Swapping residues in an antibody against CbiX

The target is CbiX, a bacterial protein of cobalamin (vitamin B12) biosynthesis, and the sequence here may be one domain of it. The site is mostly loops, rich in charged side chains. The binder is an antibody Fv with a heavy chain (HC) and a light chain (LC), each numbered sequentially.

Target: MQAAGLSHPRVALVDHGTPAEVVNRVRNAVADQLAVLLQTEVAAVAACSMERREGIEYDFNEPLLERVAQLDGWAAADVVVALFFLLPGRHAGAGGDVAEICDGLIAQHTLRSAVRTPLLGEHPRLIDILADRLRAALDSSVEQA

Starting antibody: VH: QVQLQQSGPELVRPGASVKMSCKASGYTFTDYYMHWVKQRPGQALEWIGMIVPGNDPETLNQKFRGKATLNVDKSSNTAYMQLSSLTSEDSAVYYCARLTLTSSYWGQGTTLTVSS VL: DIQMTQSPASLSASVGETVTITCRASENIYIHLTWYQQKQGKSPQLLVYNRNNLAEGVPSRFSGSGSGTQFSLKINSLQPEDFGGYFCQHIKTLPLTFGGGTKLEVK

The HC faces the target around D72 to A76 and H109, while the LC lies along E54 to R67. Every structure and binding verdict here comes from computation rather than measurement. Each mutant is built on the running best and compared with it.

Is HC N55L predicted to be a gain-of-affinity swap? Prediction: no, it reduces affinity. HC N55, in CDR-H2, has no lasting contact with the target, and with leucine the complex cannot be placed reliably. The contacts do not explain why, and the starting design stays.

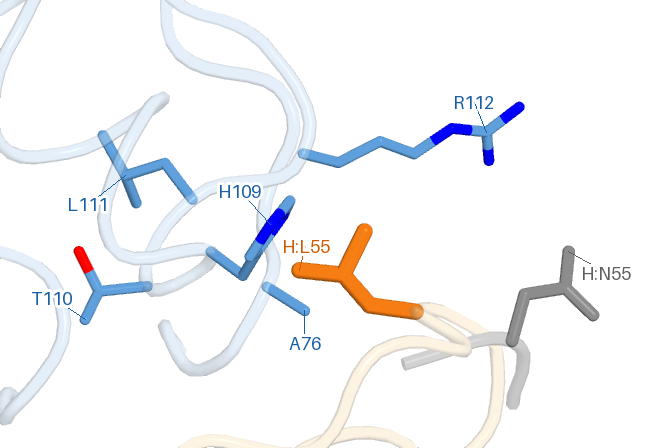
HC N55L near target A76 and H109 to R112, with the old side chain gray, the new one orange and target residues blue. Here and below, any dashes link polar atoms that lie close in one sampled model; the text goes by what most predictions agree on, which may be fewer bonds.

Is the mutant with HC Y33F and T102Q predicted to be the better binder? Prediction: yes, and it becomes the running best. In CDR-H1, F33 gives up tyrosine's hydrogen bond to the target T110 backbone but keeps touching A75 and rests against A69 and T110, small residues that suit a nonpolar ring. In CDR-H3, T102 only grazes target D72, whereas the longer glutamine lies against it and hydrogen-bonds to its backbone. LC I31 also gains contact with target D59. Either swap could be responsible.

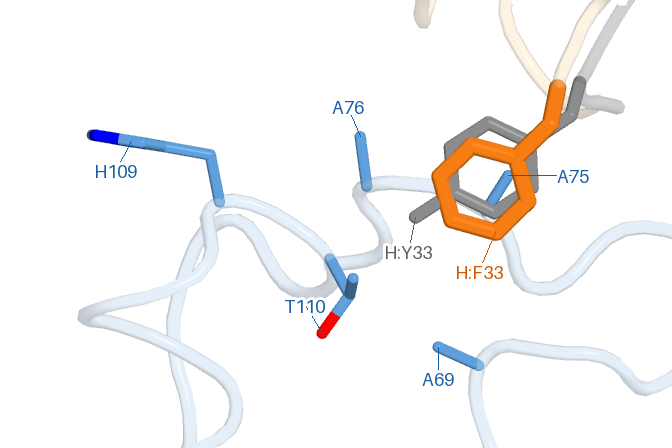
HC Y33F beside target A69, A75 and T110.

Should HC D31G and Y32L go into the affinity-maturation round? Prediction: no; they seem to undermine binding badly. In CDR-H1, D31 forms a salt bridge with target R10, touches G73 and pairs backbones with A75, while Y32 covers D72 and G73. The mutant has no dependable pose, plausibly because both the charge and the ring are gone.

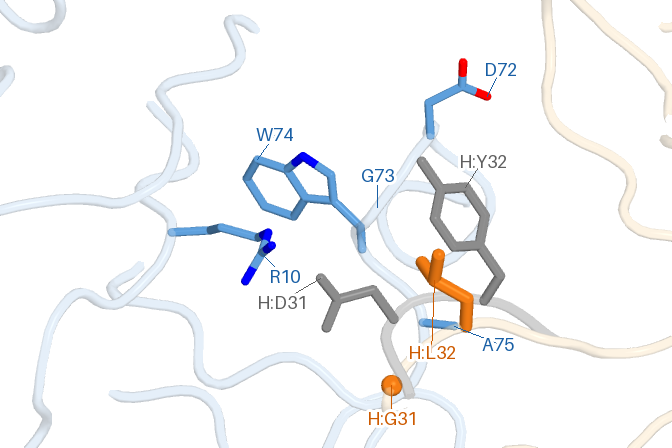
HC D31G and Y32L, laid onto the earlier design's pose, near target R10 and D72 to A75.

Are HC D31G and Y32S predicted to raise affinity? Prediction: no, affinity falls sharply. Again no trustworthy complex emerges. A small polar residue at HC 32 does not rescue the design, but since both mutants also lose the salt bridge to target R10, the two positions cannot be judged separately.

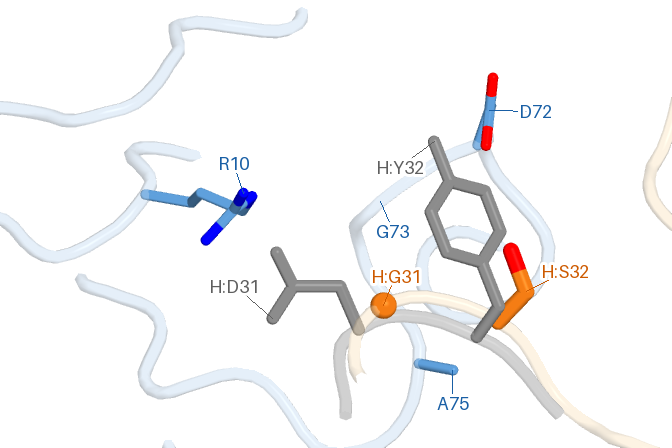
HC D31G and Y32S near target R10, D72, G73 and A75.

Is HC N55L, on the present running best, predicted to give the better binder? Prediction: yes, and it is carried forward. Here N55 already touches target A76, and leucine extends that contact across H109, T110, L111 and R112. LC N28 also settles against target E54. The same swap fares worse on the starting design, so HC F33, Q102 or both may position the loop where a hydrophobic side chain can be used.

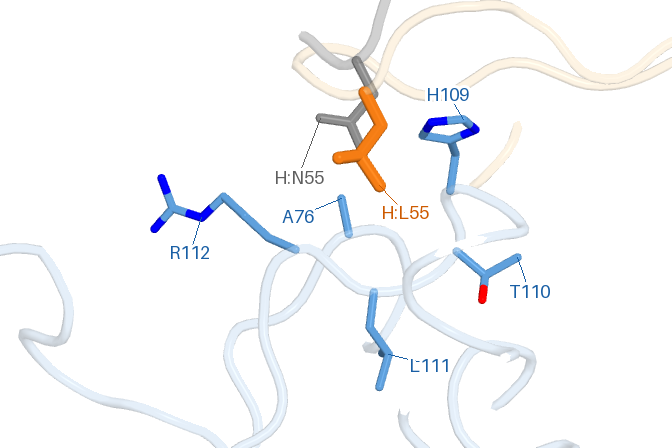
HC N55L beside target A76 and H109 to R112.

Should HC P57H and LC K92Y go into the maturation round? Prediction: no; binding seems much weaker. Beforehand, HC P57 in CDR-H2 leans on target H109, and LC K92 in CDR-L3 just brushes R67. The mutant cannot be positioned with confidence, leaving no new contacts to explain the drop.

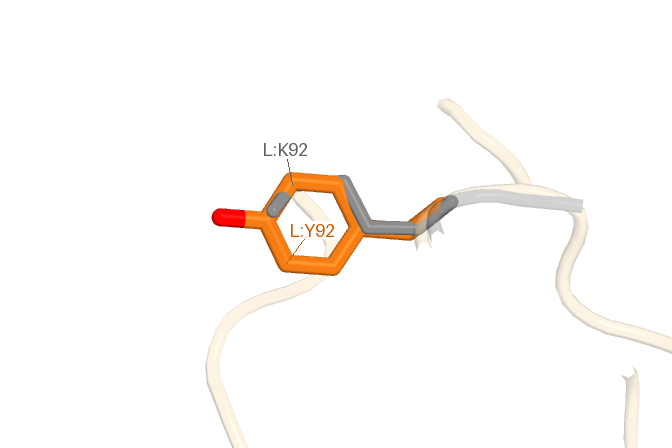
LC K92Y, laid onto the earlier design's pose, with no target residue close enough to be drawn.

Are HC E58P and LC K92Y predicted to bring a gain in affinity? Prediction: no, they reduce it. LC Y92 lies against target R67 and makes a backbone hydrogen bond with it, while HC 58 has no persistent contact as either residue. However, HC Q102 loses its hold on target D72, and LC N28 no longer rests on E54. These losses may outweigh the local gain, and neither swap is kept.

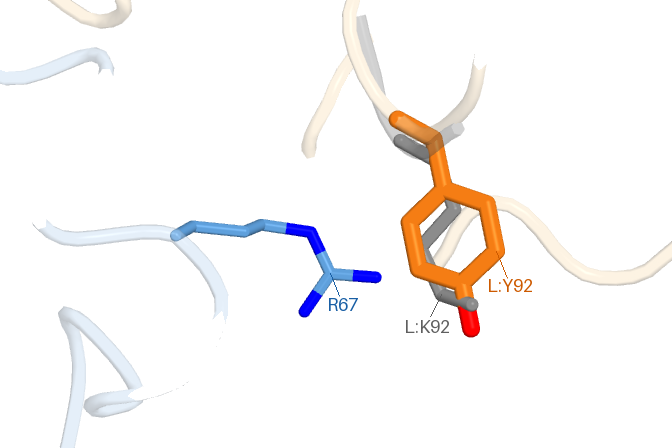
LC K92Y beside target R67.

Is the mutant with HC Y32L and L55G predicted to bind better? Prediction: no, far worse. It removes the ring over target D72 and G73 along with the leucine spanning A76 and H109 to R112. No reliable pose remains, probably because contact surface is lost from two loops at once.

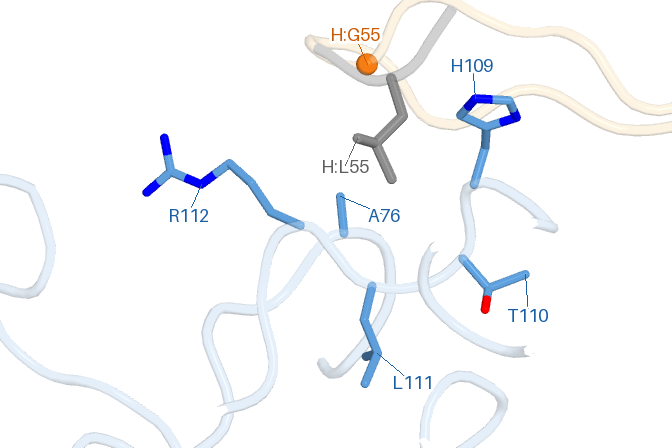
HC L55G, laid onto the earlier design's pose, near target A76 and H109 to R112.

Should HC S103Y and LC T93R go into the maturation round? Prediction: no; they seem to damage binding severely. HC S103, in CDR-H3, hydrogen-bonds to target D72, while LC T93, in CDR-L3, has no regular partner. The mutant's placement is uncertain. Tyrosine may be too bulky where serine fits, though the added arginine could also matter.

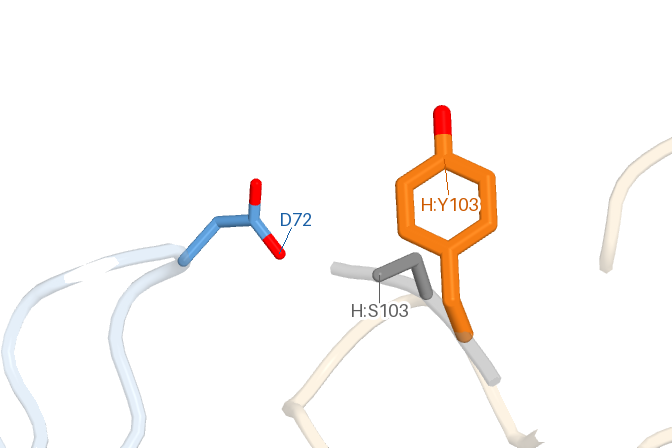
HC S103Y beside target D72.

Are HC Y32R, P57L and T100D predicted to increase affinity? Prediction: no, they lower it greatly. HC Y32 covers target D72 and G73, P57 touches H109, and T100 in CDR-H3 lies against L71 and D72, hydrogen-bonding to the latter. The mutant yields no convincing complex. An aspartate beside target D72 would invite charge repulsion, but that is only one candidate cause among these swaps.

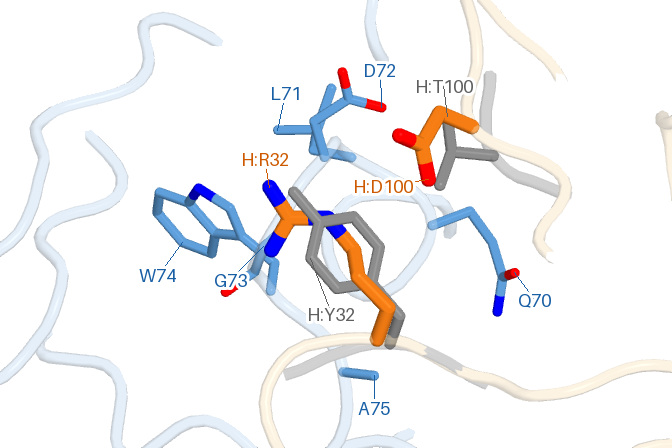
HC T100D and Y32R, laid onto the earlier design's pose, near target Q70 to A75.

Is the mutant with HC V52T, LC Y30R and LC K92Y predicted to be the better binder? Prediction: yes, and all three swaps join the running best. In CDR-H2, T52 keeps valine's contact with target A76, drops A75 and adds a hydrogen bond to the H109 backbone, using a hydroxyl that valine lacks. In CDR-L1, Y30 simply rests on target R52, whereas arginine forms a salt bridge with E62, hydrogen-bonds to the E51 and R52 backbones and touches L64. LC Y92 again meets target R67. The new polar contacts are a plausible source of the gain, but no swap is isolated.

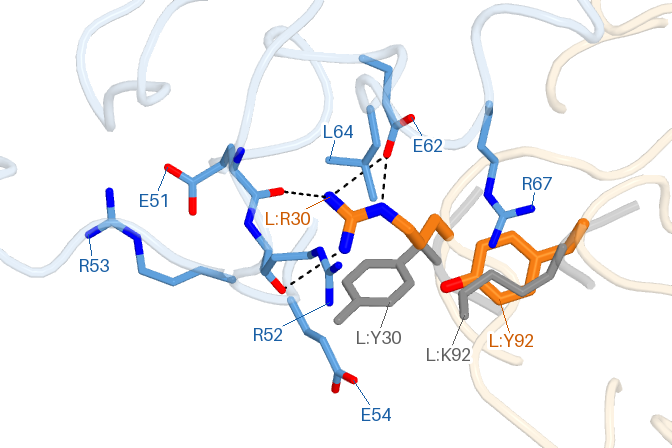
LC Y30R and K92Y among target E51, R52, E62, L64 and R67.

Should HC F33L and L55D go into the maturation round? Prediction: no; binding seems to suffer heavily. HC F33 sits against target A69, A75 and T110, and L55 against A76, H109 and R112. The mutant finds no secure pose. Leucine may fill the ring's space poorly, and aspartate puts a charge where a hydrophobic side chain has been serving, even with target R112 nearby.

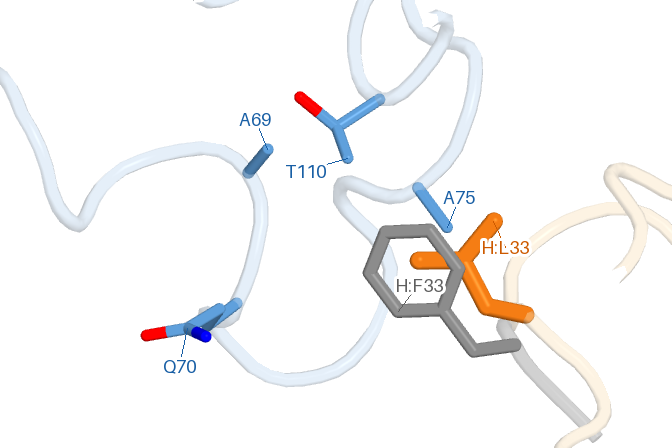
HC F33L near target A69, Q70, A75 and T110.

Are HC D31L and G54W predicted to be gain-of-affinity swaps? Prediction: no, affinity drops steeply. HC D31 holds its salt bridge to target R10 and now pairs backbones with W74 and A75, while G54 in CDR-H2 makes a backbone hydrogen bond with R112. The mutant cannot be modelled confidently on the target. Leucine cannot supply the charge, and tryptophan may crowd a close backbone approach.

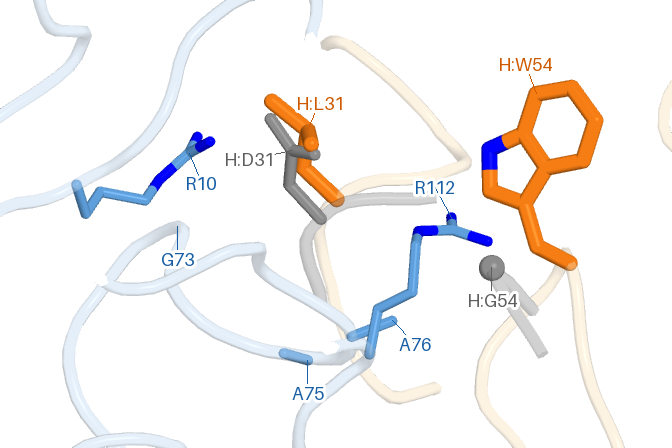
HC D31L and G54W, laid onto the earlier design's pose, near target R10, A75 and R112.

Is the mutant with HC P57H and LC I91L predicted to bind better? Prediction: yes, and it becomes the running best. HC H57 touches target H109 just as proline does, and LC L91 in CDR-L3 retains the backbone hydrogen bond with Q70. The contacts leave the gain unexplained. HC H57 and LC Y92 fare badly together earlier yet coexist here, so the surrounding sequence seems to matter.

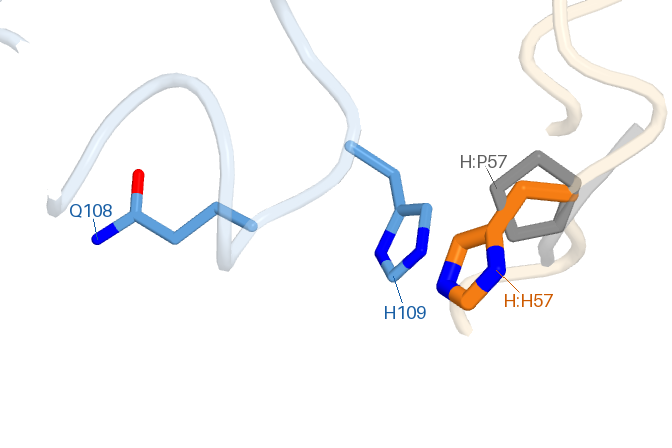
HC P57H beside target Q108 and H109.

Should HC F33Y and S104A go into the maturation round? Prediction: no; they seem to weaken binding. HC Y33 touches the same target A69, A75 and T110 without recovering its original hydrogen bond, and position 104 in CDR-H3 has no stable contact either way. An unpaired hydroxyl could be the cost, although S104A might instead disturb the loop.

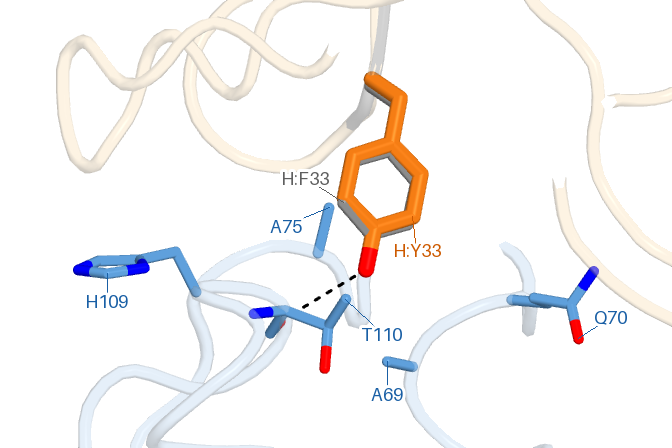
HC F33Y beside target A69, A75 and T110.

Are HC G54Q and T100I predicted to improve affinity? Prediction: no, they reduce it greatly. HC Q54 touches target A76 but loses the backbone hydrogen bond with R112. HC I100 still touches target D72, but cannot hydrogen-bond to it and leaves L71. Elsewhere, HC D31 loses its bond to target W74, HC Y32 its bond to G73, and HC T52 its contact with A76. New hydrogen bonds from HC Y32 to target D72 and LC N50 to R67, plus HC L101 touching R67, apparently do not compensate.

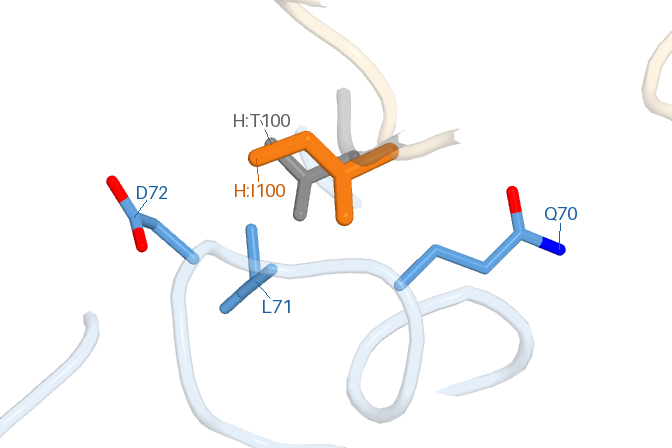
HC T100I beside target Q70, L71 and D72.

The overall best carries HC Y33F, V52T, N55L, P57H and T102Q with LC Y30R, I91L and K92Y. It is predicted to bind far better than the starting antibody, with a confidently modelled interface.

Final antibody: VH: QVQLQQSGPELVRPGASVKMSCKASGYTFTDYFMHWVKQRPGQALEWIGMITPGLDHETLNQKFRGKATLNVDKSSNTAYMQLSSLTSEDSAVYYCARLTLQSSYWGQGTTLTVSS VL: DIQMTQSPASLSASVGETVTITCRASENIRIHLTWYQQKQGKSPQLLVYNRNNLAEGVPSRFSGSGSGTQFSLKINSLQPEDFGGYFCQHLYTLPLTFGGGTKLEVK

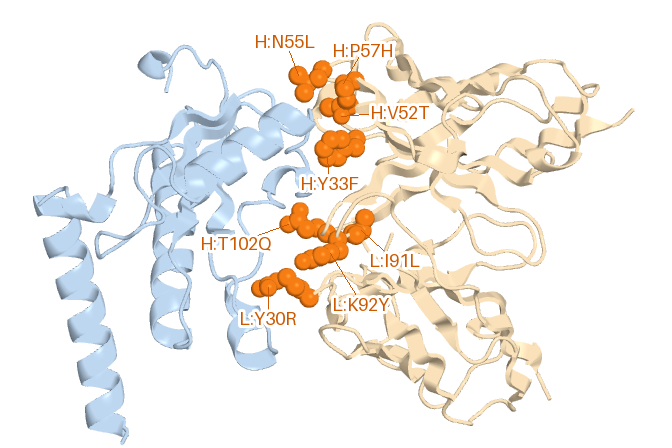
The final complex, with the target pale blue, the binder pale orange and side chains that differ from the start as orange spheres.

So what does this target want? The predictions favor an acidic HC D31 opposite target R10, an aromatic HC Y32 over D72 and G73, and neutral hydrogen-bonding side chains around D72, supplied by HC T100, Q102 and S103. Beside target A75 and A76 they favor hydrophobic HC F33 and L55, with the T52 hydroxyl reaching the H109 backbone, H57 against H109 and a tiny G54 next to R112. On the LC side they favor basic R30 and R51 facing target E62 and D59, H32 and Y92 against R67, and a backbone bond from L91 to Q70.

The predictions argue against stripping the charge or ring from HC 31 and 32, enlarging HC 54 or 103, making HC 55 tiny or acidic, and removing the hydroxyl at HC 100. Most of these preferences come from combined swaps, so they remain inferences, and HC N55L shows that a swap's predicted effect can reverse with its background.